# Minibinder swaps against a spore coat protein U/FanG domain

The target was the Spore coat protein U/FanG domain-containing protein from unclassified Candidatus Fonsibacter.

Target sequence: MISSKKKSKILLMKSTTKLTCLIGLLIFCKSDFVKAQTTTSGTFLVSFGVSDSCSISADTMAFAPYSGSQITATSAISVNCTSGTDYAVSFNDAANSGSVYYLVKTGGSAAVDSNRLEVTFTNGSSILTQGVAAFRGTGIGSRAVAGTITGTMAALQTGKLAGSYIKIMTLNVVY

Starting binder: MSERPSIDLDVVIYPEEEDGEDYYVVSLEDKGGVLDEKKAKTLKEAEEFAKSLIKQLREWARKQGYDIEIRLHREGVEEQ

This is the structural model for those sequences.
Amino acid sequence: MISSKKKSKILLMKSTTKLTCLIGLLIFCKSDFVKAQTTTSGTFLVSFGVSDSCSISADTMAFAPYSGSQITATSAISVNCTSGTDYAVSFNDAANSGSVYYLVKTGGSAAVDSNRLEVTFTNGSSILTQGVAAFRGTGIGSRAVAGTITGTMAALQTGKLAGSYIKIMTLNVVY
Amino acid sequence: MSERPSIDLDVVIYPEEEDGEDYYVVSLEDKGGVLDEKKAKTLKEAEEFAKSLIKQLREWARKQGYDIEIRLHREGVEEQ
Repeated sequence: MISSKKKSKILLMKSTTKLTCLIGLLIFCKSDFVKAQTTTSGTFLVSFGVSDSCSISADTMAFAPYSGSQITATSAISVNCTSGTDYAVSFNDAANSGSVYYLVKTGGSAAVDSNRLEVTFTNGSSILTQGVAAFRGTGIGSRAVAGTITGTMAALQTGKLAGSYIKIMTLNVVY
Repeated sequence: MSERPSIDLDVVIYPEEEDGEDYYVVSLEDKGGVLDEKKAKTLKEAEEFAKSLIKQLREWARKQGYDIEIRLHREGVEEQ
């Protein structure tokens, strides 16, 4: 009766396998759904570098809610420099990793991956990091737009908690 | 119909010393701790930085439709 022995072993293995797979599927599906939810974020560009010859200001960079696809946001940078004064605008802040900056979730910590969103900044063509000249120009004696910074949140940042994410960036004007 | 998100923040200015050099810290904080911080050479710079930061935070919240509360604290410095 070789069939009866194999039948009993097969039934036991089927039941155990069924239960394990069901539990694994439920836990996996639940975790992925909860952790992949939409976030809200903002990057705040606060100007330093006010002097007798130049002042600088920036629009707040506000992102749409991040849901796992790439998104961008912009900030217009304005200067008011004395007529004829040549200037350069750059970030004062070092990137958190390579060329990447972290926005930190309110109530959270930059040390915790689920509490940070990664952003990179460009001036349309070049990646901006600490000390890299984003814009150069010559003052006209009144307020003028120096240029636009684009922030990009890359796709596939998974496991991020829902909430508000904030980064303060400082700008320097050298003249 | 959505409810307006609410954000509660503290901006803290305090003196600090590192390697024999005195400076001021402007710290952005909430219940979870420090979100970000910046150094300033003088109290005047720290206060102007904090003022500009608070203004930008309020403008951002307005554009996003958030309710925001921001408190400015000075620790270990005289109020102006």

Every structure and binding outcome here came from computation, not from experimental measurement.

## Trial 1: A40R

In comparison to the starting design, the binder carrying A40R showed a gain in predicted affinity. Neither alanine nor arginine at this strand 3 position touched the target consistently. Elsewhere, binder W60 traded contact with target S41 for target S164, but the contacts did not explain the gain. The variant became the parent sequence.

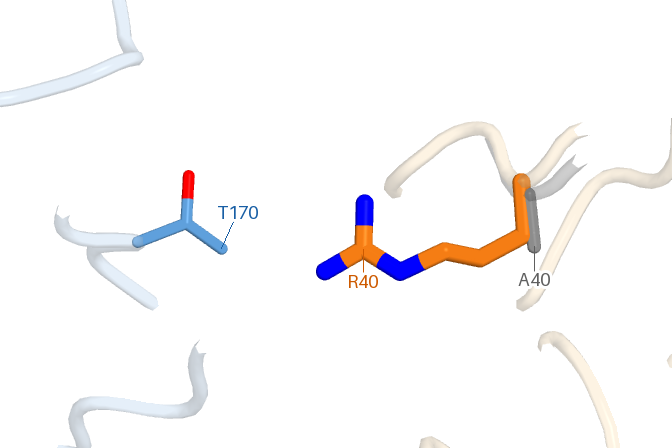
A40R near target T170, with the old side chain gray, the new one orange and target residues blue. Dashes in these pictures mark polar contacts in a single prediction; the text follows the consensus of the predictions, so the two can differ.

## Trial 2: Y66V

Predicted affinity after Y66V stood above that of the parent sequence. This loop tyrosine had hydrogen-bonded to target S41 and S164, whereas valine only grazed target T40. Binder W60, however, gained contact with target T40, S41 and A62. Removing the bulky ring may have let the tryptophan settle, outweighing the lost hydrogen bonds. The swap was kept.

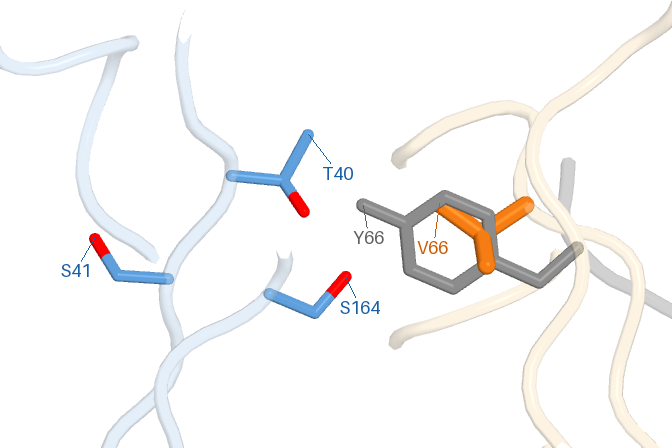
Y66V with target T40, S41 and S164.

## Trial 3: R40V, Q56F, L57V

This variant was thought to leave the binder far less able to bind, and it could not be placed reliably on the target. In the parent sequence, R40 now lay against target F48. On helix 1, Q56 hydrogen-bonded to target T60 and the backbone of target L45, while L57 met target F44. Phenylalanine cannot make those side-chain hydrogen bonds and valine has less reach, but no single swap could be blamed. All three were dropped.

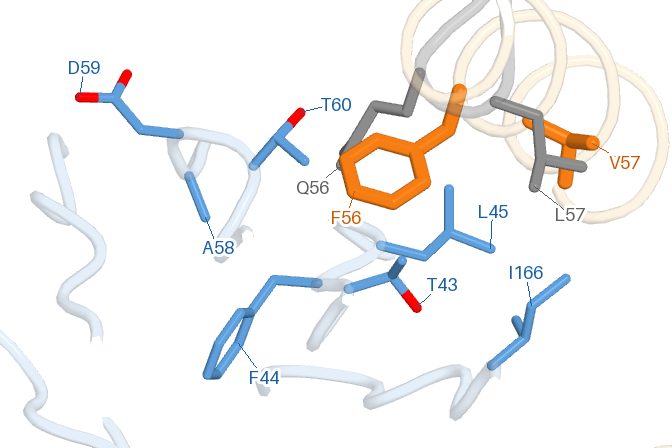
Q56F and L57V with target residues including F44, L45 and T60.

## Trial 4: L53F

The modelled grip of the L53F variant loosened sharply. Leucine on helix 1 had rested against target V46 and I168, and phenylalanine kept both while reaching target F44. The contacts alone did not account for the loss, though a rigid ring may have fitted this hydrophobic patch less well than leucine. L53 stayed.

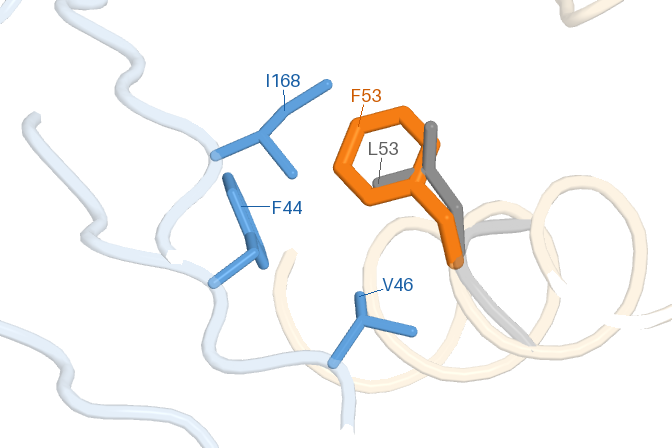
L53F with target F44, V46 and I168.

## Trial 5: S6K, K31E, Q64V

The thing to know about these swaps was that together they strengthened the predicted interaction. Position 6 on strand 1 made no lasting target contact before or after. Loop residue E31 newly brushed target G107, and V64 on helix 1 added a light touch on target T40 to glutamine's faint contacts with target A62 and F63.

Binder Q56 also rearranged, bonding to target T60 through its own backbone instead of its side chain and gaining a hydrogen bond to the backbone of target A58. The benefit could not be assigned to one swap, and all three entered the parent sequence.

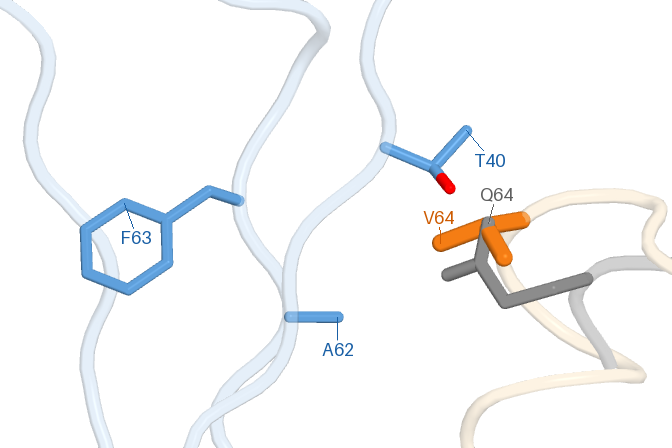
Q64V with target T40, A62 and F63.

## Trial 6: L28F

The L28F variant was expected to bind much more weakly than the parent sequence. Both side chains at this strand 2 position met target I168. With phenylalanine, however, binder D36 lost its salt bridge to target K167 and its hydrogen bond to the backbone of target I168, and binder D30 left target T106. The larger ring probably displaced its neighbours, and the swap was discarded.

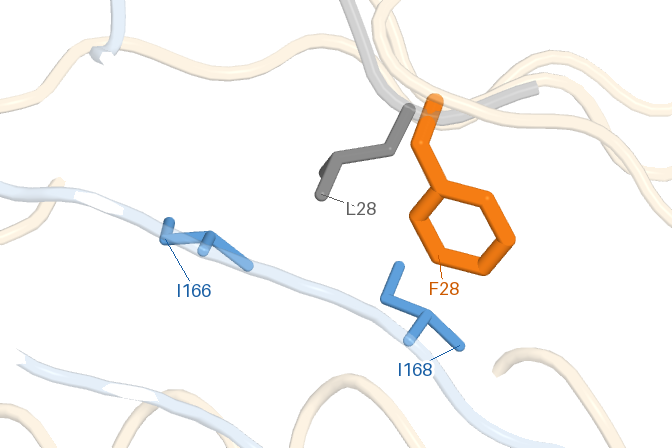
L28F with target I166 and I168.

## Trial 7: L53Y

Compared with the parent sequence, the binder carrying L53Y showed a large loss of predicted affinity. Leucine had been nestled among target F44, V46 and I168, whereas the variant yielded no dependable model of the complex. Taken with L53F, this suggested that the site tolerated aromatic bulk poorly, even without tyrosine's hydroxyl. Leucine was retained.

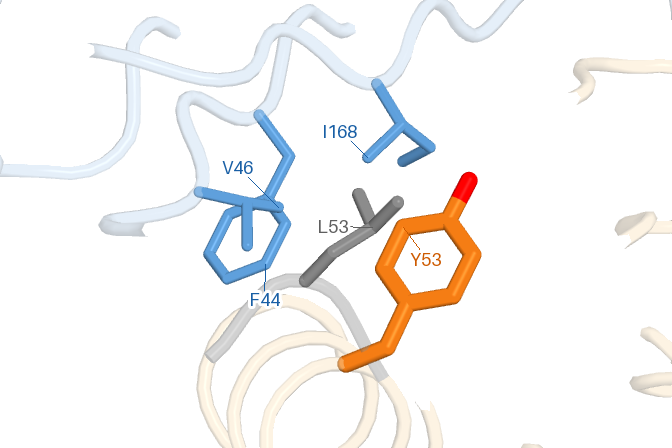
L53Y with target F44, V46 and I168.

## Trial 8: Y14R, R40F, L72Y

Computed affinity after these swaps fell below that of the parent sequence. Positions 14 and 72, on strands 1 and 4, had no regular target contact in either form, and F40 met target F48 as arginine had. Binder L53 lost target F44, and the backbone of binder Q56 lost its hydrogen bond to target T60. The cost may have been indirect, but its source was not isolated. None was kept.

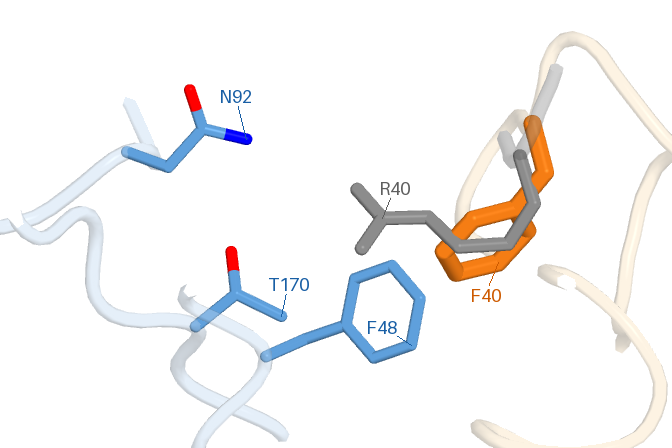
R40F with target F48, N92 and T170.

## Trial 9: L9Y

L9Y was predicted to leave the binder much less able to bind. The strand 1 leucine had only skimmed target I166, while tyrosine leaned on target T106. Despite some new contacts elsewhere, binder I7 lost target S164, binder F49 lost target I168, and binder L53 lost target V46. Accommodating the ring seemed to disturb the central hydrophobic packing, so L9 remained.

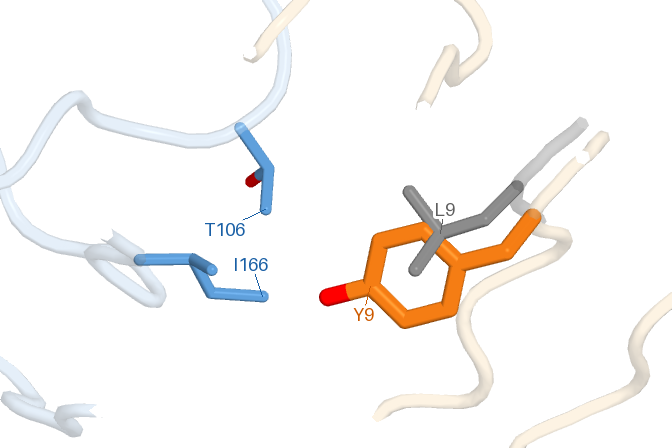
L9Y with target T106 and I166.

## Trial 10: D36P, K38F, R58K

The predicted grip of this variant loosened greatly, and no trustworthy bound arrangement emerged. On strand 3, D36 and K38 had formed salt bridges with target K167 and D93 respectively, and both had hydrogen-bonded to the backbone of target I168. R58 on helix 1 had no stable target contact. Losing both strand charges and putting proline in a strand were plausible causes, though neither was separated out. The set was discarded.

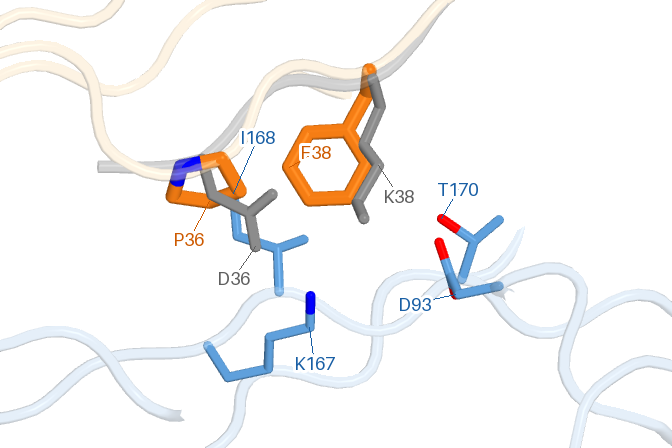
D36P and K38F, laid onto the parent sequence's pose, with target D93, K167, I168 and T170.

## Trial 11: D36W

The main point about D36W was that it greatly weakened the modelled interaction. Tryptophan still touched target I168 but gave up aspartate's hydrogen bond to that residue's backbone and its salt bridge to target K167. The binder shifted, and its K38 also lost hold of target I168. A large neutral ring apparently could not replace the small charged anchor, and D36 stayed.

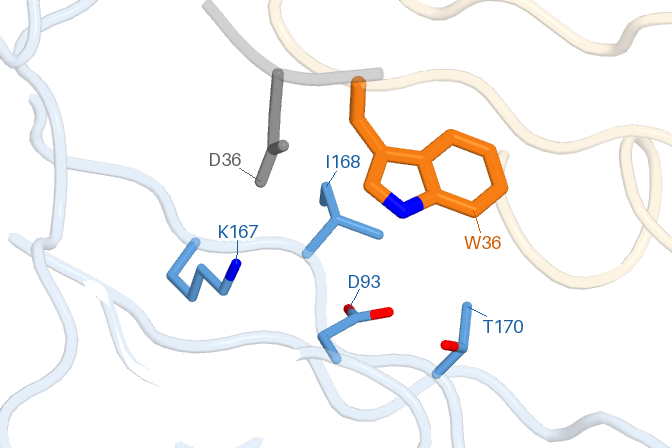
D36W with target D93, K167, I168 and T170.

## Trial 12: R40F

On its own, R40F was expected to give weaker binding than the parent sequence. Arginine had lain against target F48, but this time phenylalanine found no persistent partner. As in trial 8, binder L53 lost target F44 and the Q56 backbone lost its bond to target T60, suggesting that R40F could have caused those earlier changes. Arginine was kept.

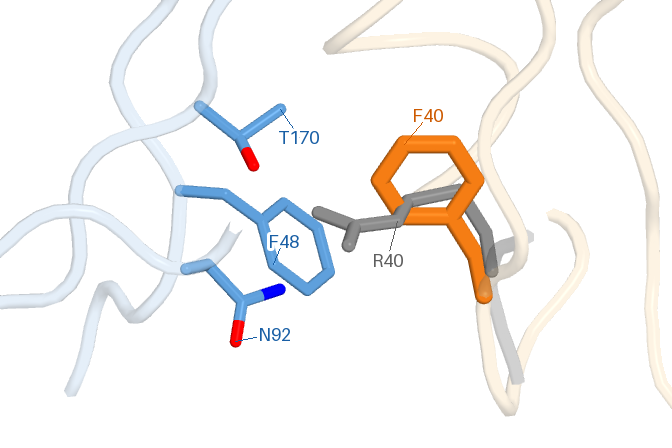
R40F as a single swap, with target F48, N92 and T170.

## Trial 13: W60Y

Relative to the parent sequence, the binder carrying W60Y showed a steep loss of computed affinity. This helix 1 tryptophan had spanned target T40, S41, G42, F44, T60, A62 and S164, and hydrogen-bonded to the backbone of S41. Tyrosine kept only G42. The binder moved, and its Q56 lost the hydrogen bond to target L45. The broad indole ring probably seated the whole helix, and the swap was dropped.

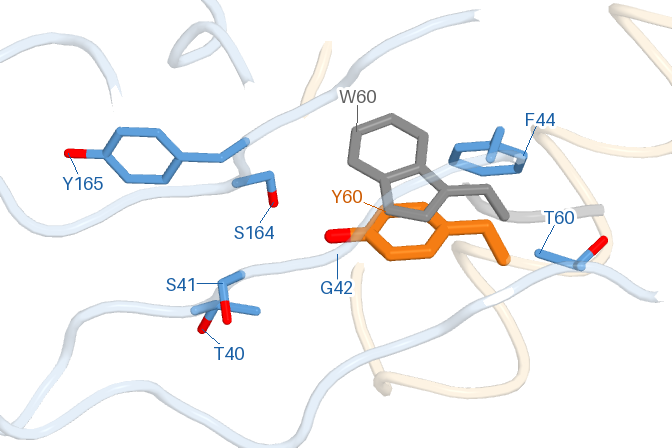
W60Y with target residues including T40, S41, G42, F44, T60 and S164.

## Trial 14: I7L, L35V, E59R

Predicted affinity after these swaps stood far below that of the parent sequence. L7 on strand 1 preserved isoleucine's contacts with target T106 and S164. On strand 3, the shorter V35 lost leucine's contact with target T106 and only brushed target V104 and I166. On helix 1, R59 lacked glutamate's hydrogen bond to target T60. Either loss might have contributed to the accompanying shift in the binder's position. None was carried forward.

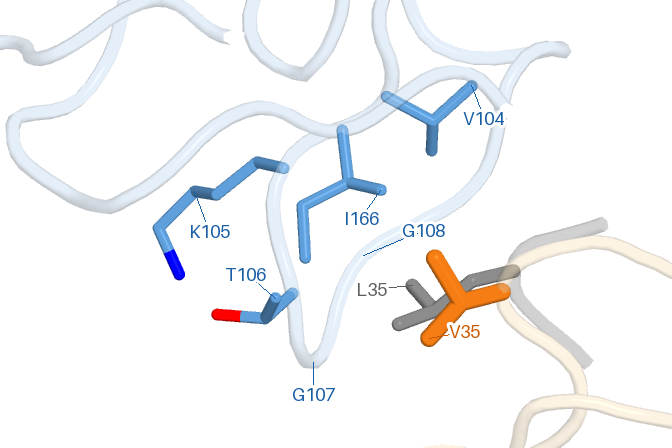
L35V with target V104, K105, T106, G107, G108 and I166.

## Trial 15: L35E, S52M, K63L

This variant was thought to leave the binder less able to bind. E35 kept leucine's contact with target T106 and added target V104, bringing a charge against a nonpolar side chain. On helix 1, position 52 exchanged a faint contact with target V46 for one with L45, and position 63 still grazed target T60 but no longer A62. Binder F49 lost target V46 and I168, which may have mattered more than the contacts gained. The responsible swap was unclear, and all were dropped.

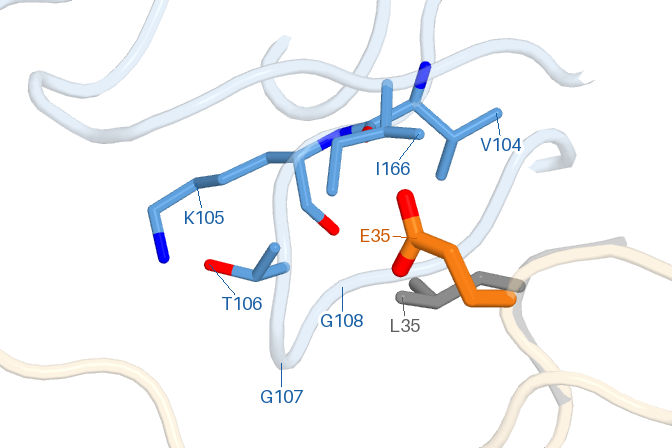
L35E with target V104, K105, T106, G107, G108 and I166.

## Trial 16: D36E

The modelled grip of the D36E variant loosened. Glutamate preserved the salt bridge to target K167 and the hydrogen bond and contact with target I168. Yet binder D30 lost target T106, binder F49 lost target I168, and binder L53 lost target F44. The longer side chain may have kept its partners at the expense of the surrounding fit. Aspartate was retained.

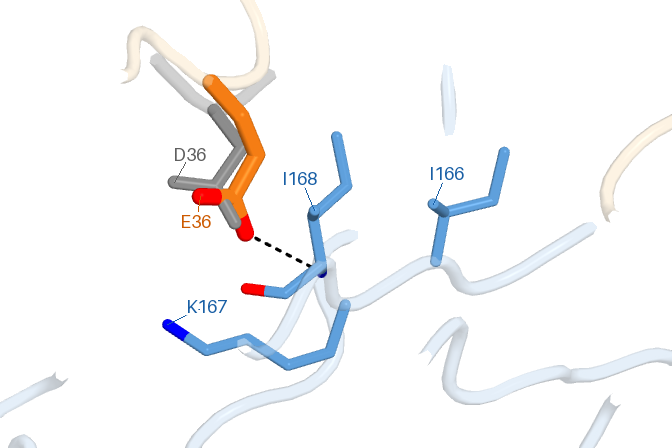
D36E with target I166, K167 and I168.

## The resulting binder

The best design came from trial 5 and carried S6K, K31E, A40R, Q64V and Y66V. It was predicted to bind far better than the starting design, with a confidently modelled interface.

Final binder: MSERPKIDLDVVIYPEEEDGEDYYVVSLEDEGGVLDEKKRKTLKEAEEFAKSLIKQLREWARKVGVDIEIRLHREGVEEQ

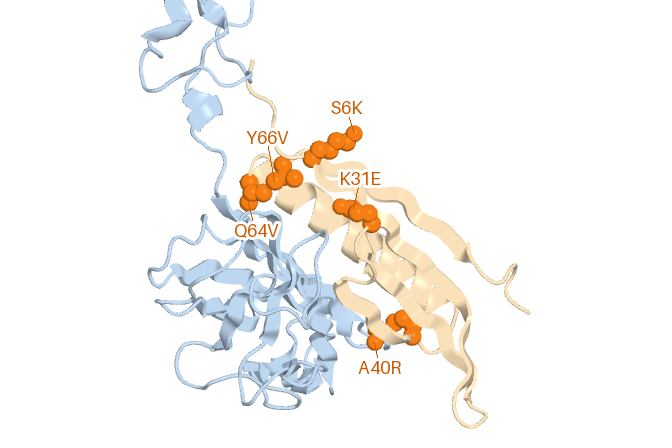
The whole final complex, with the target pale blue, the binder pale orange and side chains differing from the start as orange spheres.

## What the predictions favored

On helix 1, the predictions favored tryptophan at binder position 60, covering target T40 to G42 and F44, and leucine at 53, among target F44, V46 and I168. Hydrophobic F49 and L57 flanked them, while polar Q56 and E59 supplied hydrogen bonds, although these four were never swapped alone.

On the binder's sheet, a short acidic side chain at 36 suited target K167, and K38 paired with target D93. Aliphatic I7, L28 and L35, with loop residue D30, completed the contacts around target T106 and I168. At the edges, arginine at 40 was preferred to alanine or phenylalanine, and valine at 66 to tyrosine.

The predictions argued against aromatic rings at binder positions 9, 28, 36 and 53, a smaller ring at 60, and even a slightly longer acid at 36. Gains came from the margins, with the central side chains left intact.